Student: The target is a Peptidase M15A C-terminal domain-containing protein from Prevotellaceae, and the sequence may be only one domain of it. The binder is a 73-residue miniprotein.

Target sequence: MEQILQLNSETHLSSHFVLGEFTRSKYPEVYNIPSHQAIAHLKNLCRWLEVLRERAAQPIVINSGYRSPQLNKRVGGAPTSNHLTGCAADIRTSGMEQAITYAAILLAYARESQQEFDELLIEKNRYGAVWLHFAVRPSTPSASPGNASPSTPSPSSKNRHKVAFIQA

Starting binder: MNRRLKDAFDEFLMEYFKQVVEEGVIVKDADEFMDDFLEENPDLDIDEEDLREVRREAARAFKFLGKNFKRPR

The two are predicted to dock like this:
Amino acid sequence: MEQILQLNSETHLSSHFVLGEFTRSKYPEVYNIPSHQAIAHLKNLCRWLEVLRERAAQPIVINSGYRSPQLNKRVGGAPTSNHLTGCAADIRTSGMEQAITYAAILLAYARESQQEFDELLIEKNRYGAVWLHFAVRPSTPSASPGNASPSTPSPSSKNRHKVAFIQA
Amino acid sequence: MNRRLKDAFDEFLMEYFKQVVEEGVIVKDADEFMDDFLEENPDLDIDEEDLREVRREAARAFKFLGKNFKRPR
């Protein structure tokens, strides 16, 4: 009889990334525990982030990863956000030059590996902070044909390779 | 570096990056990019220290762009 392993913030999603890096937030009172399917998406996301880390030759800092519906509402996120399904991360950068560097690495990897992603957005707020929003496509459901996964593609951007500069 | 210069440079670099992604090739080097930036922003007051800093930023960006995109034939 196998037991279900307990997940916690130290659980490795990949060689260099742990679950807590994607679930921490400024609102510790807000429930933010991903489903099993959202964790599967985070593991897929981490495969891309490992390539980024290796090629950028530096640690990759996650500002925001998985967002529960409650957290997403609290931070004013879109109802169709890829953060809701564990498909997205907002990656800290030192500025536009680093954001472009990271974006170039991910685009090159997508081409080399013949893989698709959902979003790649360079965003800048009015205070000059720049970050990279990267989103993978959701995996196929692991359940029977009659059950759709909550992580199935719901965002309007699921079939596009978007590179954009967004300034608040 | 002053905020106005930084914002103009970031915008110019991002717009060029969008073009590179769309075309799949790099047609300029960092020096040509900087010449175009300065030509299109003649009213920016750029001292020597700021100019060196933006040239360094462009050089770093183009180093990584060159690794990921090809030059035209």

What kind of surface does the binder meet?

Tutor: Mostly one face of a target helix, running from Met96 to Arg111, with a strand patch beside it formed by Ile122, Lys124, Val163 and Phe165. Much of it is greasy (Met96, Ile100, Ile105, Ile122, Phe165), with small alanines at 103, 104 and 108. Charge sits around it: Glu97 is negative, while Lys124 and Arg111 are positive.

Student: And how does the starting binder sit there?

Tutor: It uses two helices. On helix 1, Asp7 and Asp10 form salt bridges, pairings of opposite charges, with the target's Lys124, while Leu13, Met14 and Phe17 cover the greasy area. On helix 3, Arg60 pairs with Glu97, Phe64 lies against Thr101, and Asn68 sits by Ala104 and Ala108. Every structure and every binding effect discussed here is computed; none has been measured.

Student: Start with Leu13Ala. Leu13 is on helix 1, against the target's Ile100. What happens?

Tutor: The mutant ranks worse in the prediction, so the starting design remains the baseline. Leu13 covers Ile100, whereas the model finds no dependable placement for Ala13. Probably the smaller side chain leaves too little greasy surface to cover Ile100.

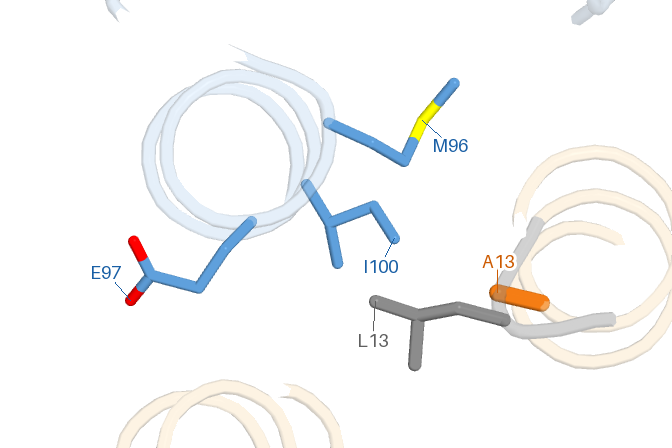
Close-up of Leu13Ala, with the old side chain in gray, the new one in orange and the target's Met96, Glu97 and Ile100 in blue. Dashes in these pictures mark polar contacts in a single prediction; some don't hold up in repeat predictions, and the text doesn't count them.

Student: Next to it is Met14, which touches the target's Met96, Ile122 and Phe165. What does Met14His do?

Tutor: It is predicted to be damaging, by a large margin, and the baseline stays. Met14 spans three greasy target residues; His14 has no reliable modelled position among them. A likely reason is polarity: histidine is a poorer match for such oily surroundings.

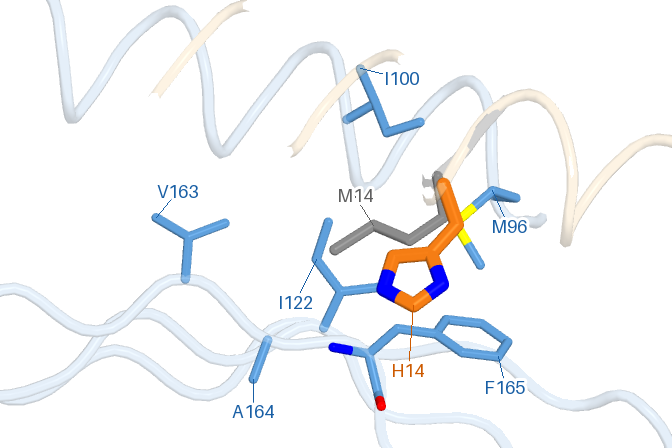
Close-up of Met14His, laid onto the earlier design's pose, with the target's Met96, Ile100, Ile122, Val163, Ala164 and Phe165.

Student: On helix 3, Arg60 forms a salt bridge with the target's Glu97. What about Arg60Lys, which keeps the positive charge?

Tutor: This mutant comes out behind in the prediction and is not kept. Arg60 both lies against Glu97 and pairs with its charge, but the model cannot settle Lys60 in a clear contact. Positive charge alone seems not to be enough here; arginine's larger charged group may suit the spot better.

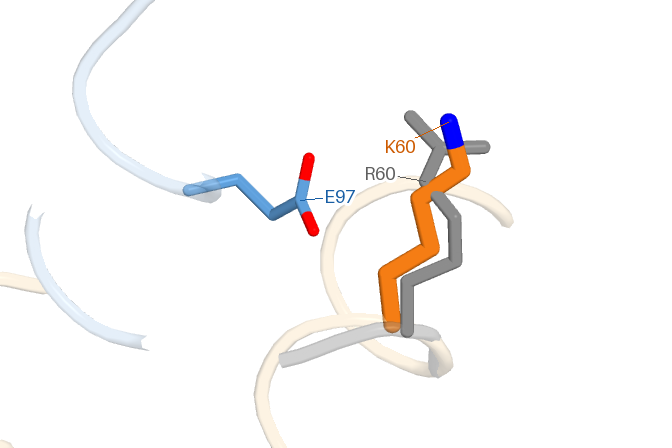
Close-up of Arg60Lys, laid onto the earlier design's pose, with the target's Glu97.

Student: Back to position 14, with a different side chain: Met14Leu?

Tutor: A predicted gain, and Leu14 joins the baseline. Leucine still covers the target's Met96 and Phe165, though it gives up Ile122. The replacement stays greasy, which fits the site, but the contacts don't show why it should beat methionine.

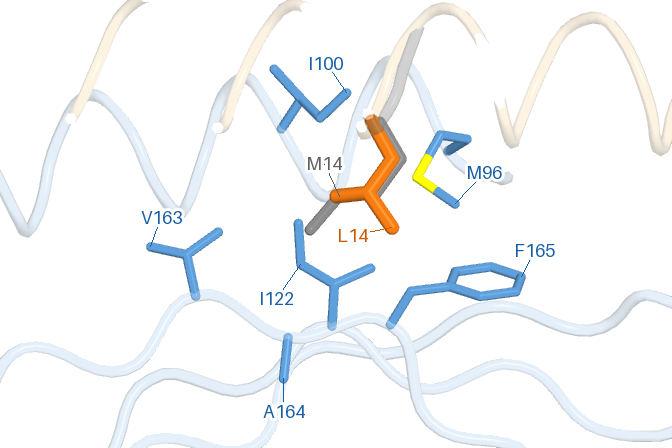
Close-up of Met14Leu, with the target's Met96, Ile100, Ile122, Val163, Ala164 and Phe165.

Student: Lys70 is in the loop near the binder's end and has no steady contact with the target. What does Lys70Pro do?

Tutor: It ranks better, so Pro70 is carried forward. Proline doesn't touch the target steadily either, and the one listed change is a loss: the binder's Phe17 no longer reaches the target's Val163. The contacts leave this gain unexplained.

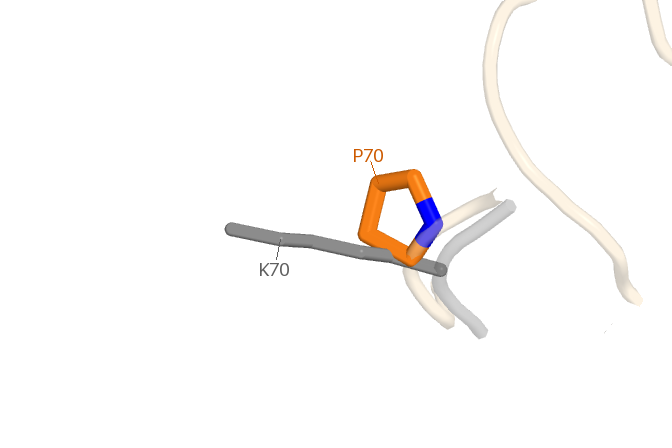
Close-up of Lys70Pro, where no target residue is close enough to be drawn.

Student: Now a double mutant, Asn68Ala with Phe69Tyr. Asn68 touches the target's Ala104 and Ala108, and its backbone hydrogen-bonds to Arg111. Phe69, in the loop, touches Ala104. How does the pair fare?

Tutor: The pair is predicted to strengthen binding, and both replacements enter the baseline. Ala68 keeps Ala104 and the hydrogen bond, which the backbone makes, but loses Ala108. Tyr69 moves from Ala104 to Arg111, where its partly polar ring may be more at home than phenylalanine's. The binder's Glu57 also gains a contact with the target's Glu97. Nothing here separates the two contributions.

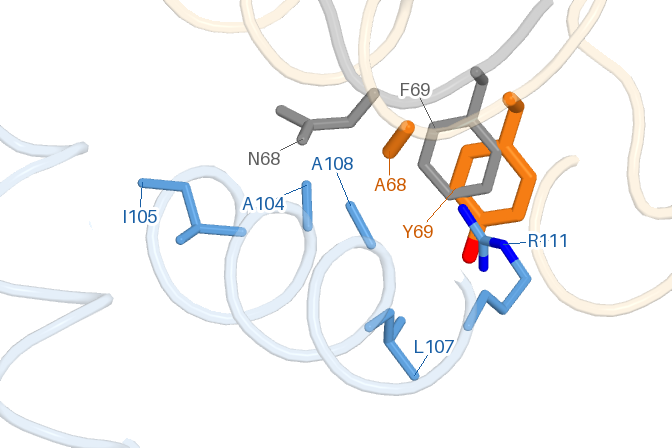
Close-up of Asn68Ala and Phe69Tyr, with the target's Ala104, Ile105, Leu107, Ala108 and Arg111.

Student: Ala61, on helix 3, only grazes the target's Glu97 and Thr101. What does Ala61Phe do?

Tutor: It causes a large predicted loss, and the baseline is unchanged. Phe61 does reach the target's Ile100, and Asp10 regains its salt bridge with Lys124. In exchange, Leu13 loses Ile100, Phe17 loses Ile122 and Tyr69 loses Arg111. The large ring probably crowds a place that suits a small side chain.

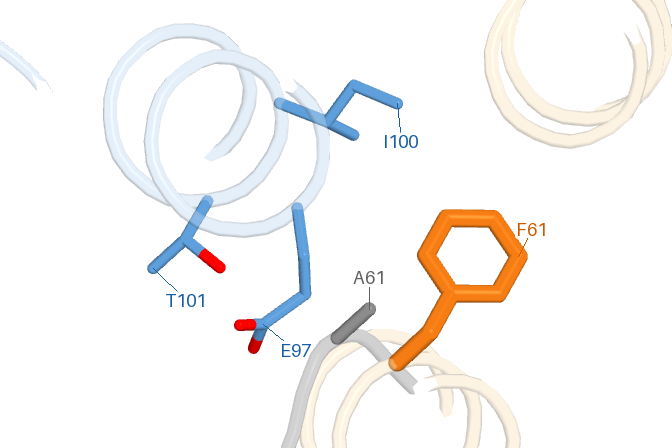
Close-up of Ala61Phe, with the target's Glu97, Ile100 and Thr101.

Student: And Ala61Phe combined with Glu22Asp, where Glu22 is a helix 1 residue without steady target contact?

Tutor: That double mutant also ranks far worse than the baseline, and neither replacement is kept. Phe61 again takes up Ile100 while Leu13 loses it; Phe17 loses Ile122, and Glu57 loses Glu97. Asp22 touches the target no more than Glu22 does. Crowding at 61 remains a reasonable inference, but the separate effect of Glu22Asp is unknown.

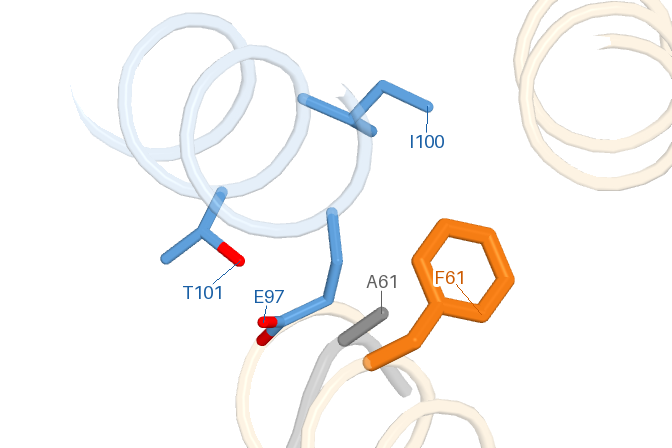
Close-up of Ala61Phe from the double mutant with Glu22Asp, with the target's Glu97, Ile100 and Thr101.

Student: Another pair: Leu14His with Phe64Ala. In the baseline, Leu14 touches the target's Met96, Phe165 and Gln167, and Phe64 touches Thr101 and Ile105. What is the result?

Tutor: Binding is predicted to weaken, so Leu14 and Phe64 stay. His14 keeps Met96 and Phe165 but loses Gln167; Ala64 keeps Thr101 but loses Ile105. Phe17 and Val21 both gain Val163, evidently without making up the difference. Histidine's polarity is again a plausible handicap, though the pair doesn't reveal how much each replacement costs.

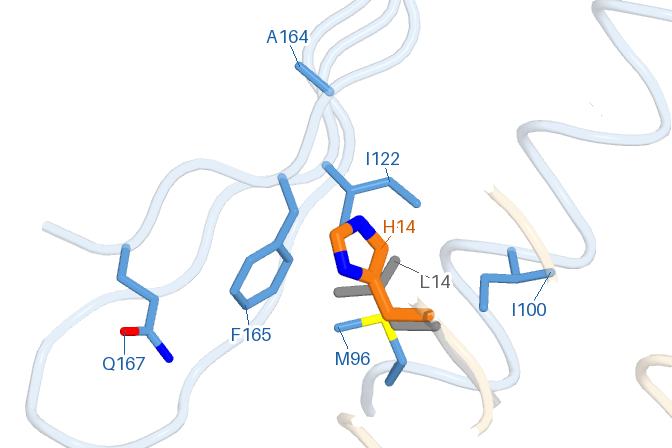
Close-up of Leu14His, with the target's Met96, Ile100, Ile122, Ala164, Phe165 and Gln167.

Student: Phe17 sits mid-interface on helix 1, against the target's Ile100, Ala103, Ile122 and Phe165. What about Phe17Thr?

Tutor: It is predicted to be tolerated: the mutant ranks about level with the baseline, which keeps Phe17. Thr17 still touches Ile100 and Phe165 but loses Ala103 and Ile122. Meanwhile the binder's Leu65 picks up Ile100 and Ala104, and Tyr69 picks up Leu107. Those new contacts may offset what the smaller side chain gives up.

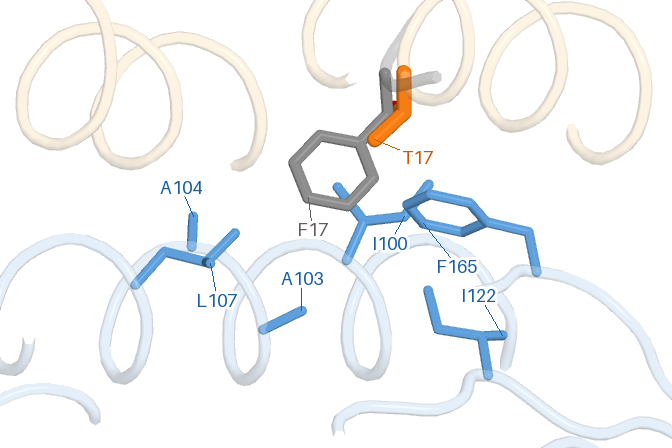
Close-up of Phe17Thr, with the target's Ile100, Ala103, Ala104, Leu107, Ile122 and Phe165.

Student: Position 60 again, this time without a charge: Arg60Leu?

Tutor: The prediction places it behind the baseline, so Arg60 stays. Leu60 still lies against the target's Glu97, but the salt bridge is gone. An uncharged side chain cannot answer Glu97's negative charge, which probably accounts for the loss.

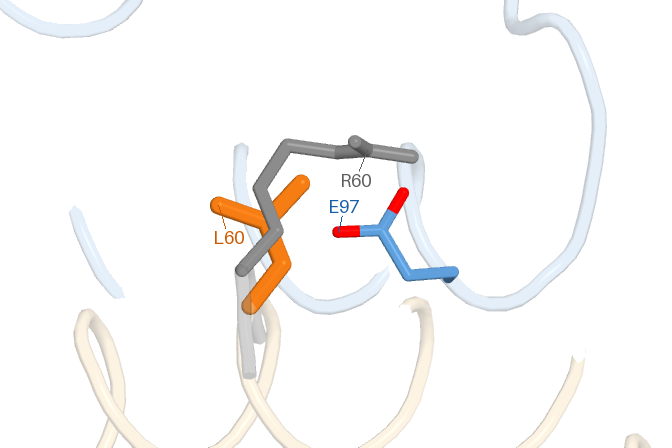
Close-up of Arg60Leu, with the target's Glu97.

Student: Next, Ala61Asp together with Tyr69Ile. Ala61 lies near the target's Glu97 and Thr101, and Tyr69 touches Arg111. What does this pair do?

Tutor: It is predicted to be severely damaging, and neither replacement is kept. The model finds no trustworthy placement for Asp61 or Ile69, so the contact with Arg111 is lost. Asp61 would bring negative charge near the already negative Glu97, a likely penalty, but the pair cannot show which replacement does more harm.

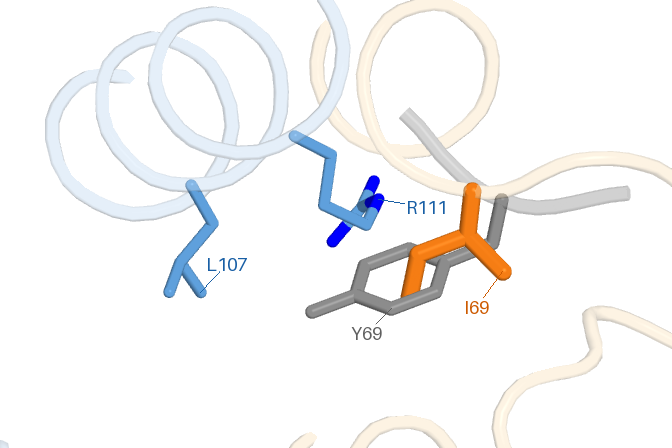
Close-up of Tyr69Ile from the double mutant with Ala61Asp, laid onto the earlier design's pose, with the target's Leu107 and Arg111.

Student: What about Lys18Leu with Phe64Thr? Lys18, on helix 1, touches the target's Phe165; Phe64 touches Thr101 and Ile105.

Tutor: The double mutant comes out ahead in the prediction, and Leu18 and Thr64 both join the baseline. Yet the listed contacts shrink: Leu18 has no steady hold on the target, Thr64 keeps Thr101 but not Ile105, and Glu57 loses Glu97. The contacts therefore don't explain the gain, nor can it be assigned to either replacement.

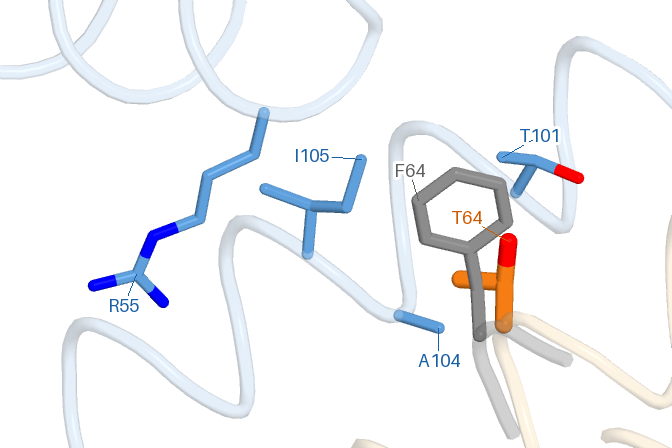
Close-up of Phe64Thr from the double mutant with Lys18Leu, with the target's Arg55, Thr101, Ala104 and Ile105.

Student: Phe9 is on helix 1 but makes no steady target contact. What does Phe9Tyr do?

Tutor: It ranks far worse, and Phe9 remains. Tyr9 doesn't touch the target either. Elsewhere, Asp7 loses its salt bridge with the target's Lys124, while Val21 gains Val163. The lost charge pairing may contribute, but how a change at position 9 leads to it is not evident.

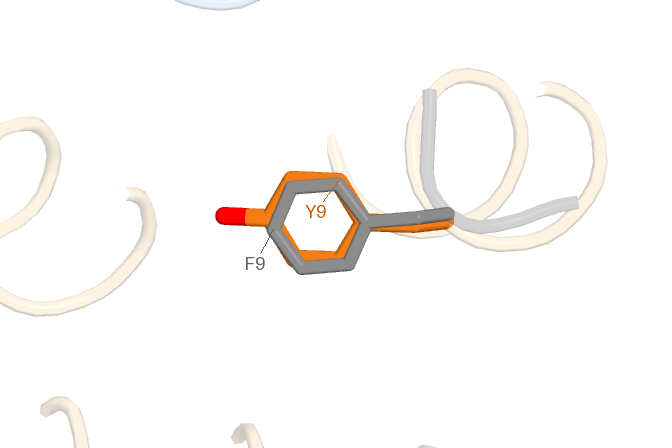
Close-up of Phe9Tyr, where no target residue is close enough to be drawn.

Student: Does Ala61Phe behave differently on the current baseline, with Leu18 and Thr64 in place?

Tutor: No, the predicted loss is again large, and Ala61 stays. Phe61 touches the target's Ile100, and so does Leu14, with no lost contacts listed. The contacts alone don't explain the result, though a ring too bulky for the position would still fit.

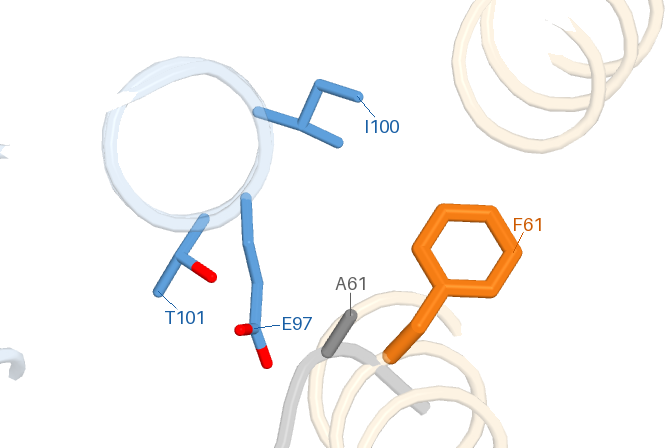
Close-up of Ala61Phe on the newer baseline, with the target's Glu97, Ile100 and Thr101.

Student: And Thr64Arg with Leu65Tyr? Thr64 touches the target's Thr101, while Leu65 makes only slight contact with Ile100 and Ala104.

Tutor: This pair is also predicted to weaken binding greatly, and the baseline holds. Neither Arg64 nor Tyr65 has a dependable modelled position, and Thr64's contact disappears. Both newcomers are larger, so crowding is a fair guess, but their effects cannot be separated.

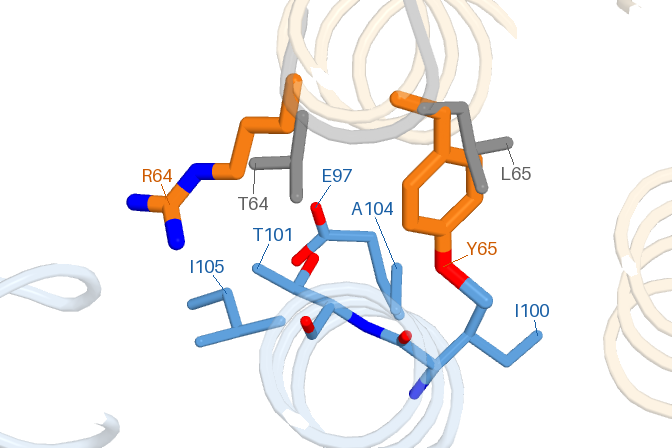
Close-up of Thr64Arg and Leu65Tyr, with the target's Glu97, Ile100, Thr101, Ala104 and Ile105.

Student: Which design is best overall, then?

Tutor: The baseline carrying Met14Leu, Lys18Leu, Phe64Thr, Asn68Ala, Phe69Tyr and Lys70Pro. It ranks far better than the start in the prediction, and its modelled interface is confident.

Final binder: MNRRLKDAFDEFLLEYFLQVVEEGVIVKDADEFMDDFLEENPDLDIDEEDLREVRREAARAFKTLGKAYPRPR

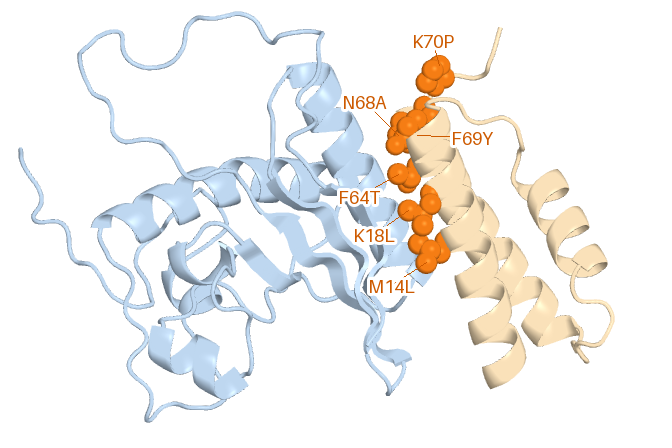
The whole final complex, with the target in pale blue, the binder in pale orange and the side chains that differ from the start as orange spheres.

Student: What does this target want from a binder?

Tutor: The predictions favor a greasy stripe on helix 1. Position 13 wants leucine rather than alanine, to cover Ile100. Position 14 wants leucine, with methionine second; histidine does poorly there, alone or in a pair. Position 17 is more forgiving, since phenylalanine and threonine rank about level. Asp7 pairs with Lys124 in the final model, so an acid there makes sense, although no replacement tests it directly.

On helix 3, position 60 wants arginine opposite Glu97: lysine and leucine both rank worse. Position 61 should stay small. Phenylalanine is heavily penalized each time it appears, and aspartate fares badly too, though only alongside Tyr69Ile.

Student: And the positions changed only in pairs?

Tutor: Those lessons are softer. Threonine at 64, alanine at 68 and tyrosine at 69 all belong to the best design, and the last two meet Ala104 and Arg111. Arginine at 64 with tyrosine at 65, or isoleucine at 69 with aspartate at 61, is best avoided as a combination. Finally, residues off the interface still count: Pro70 helps and Tyr9 hurts in the predictions, though neither touches the target steadily.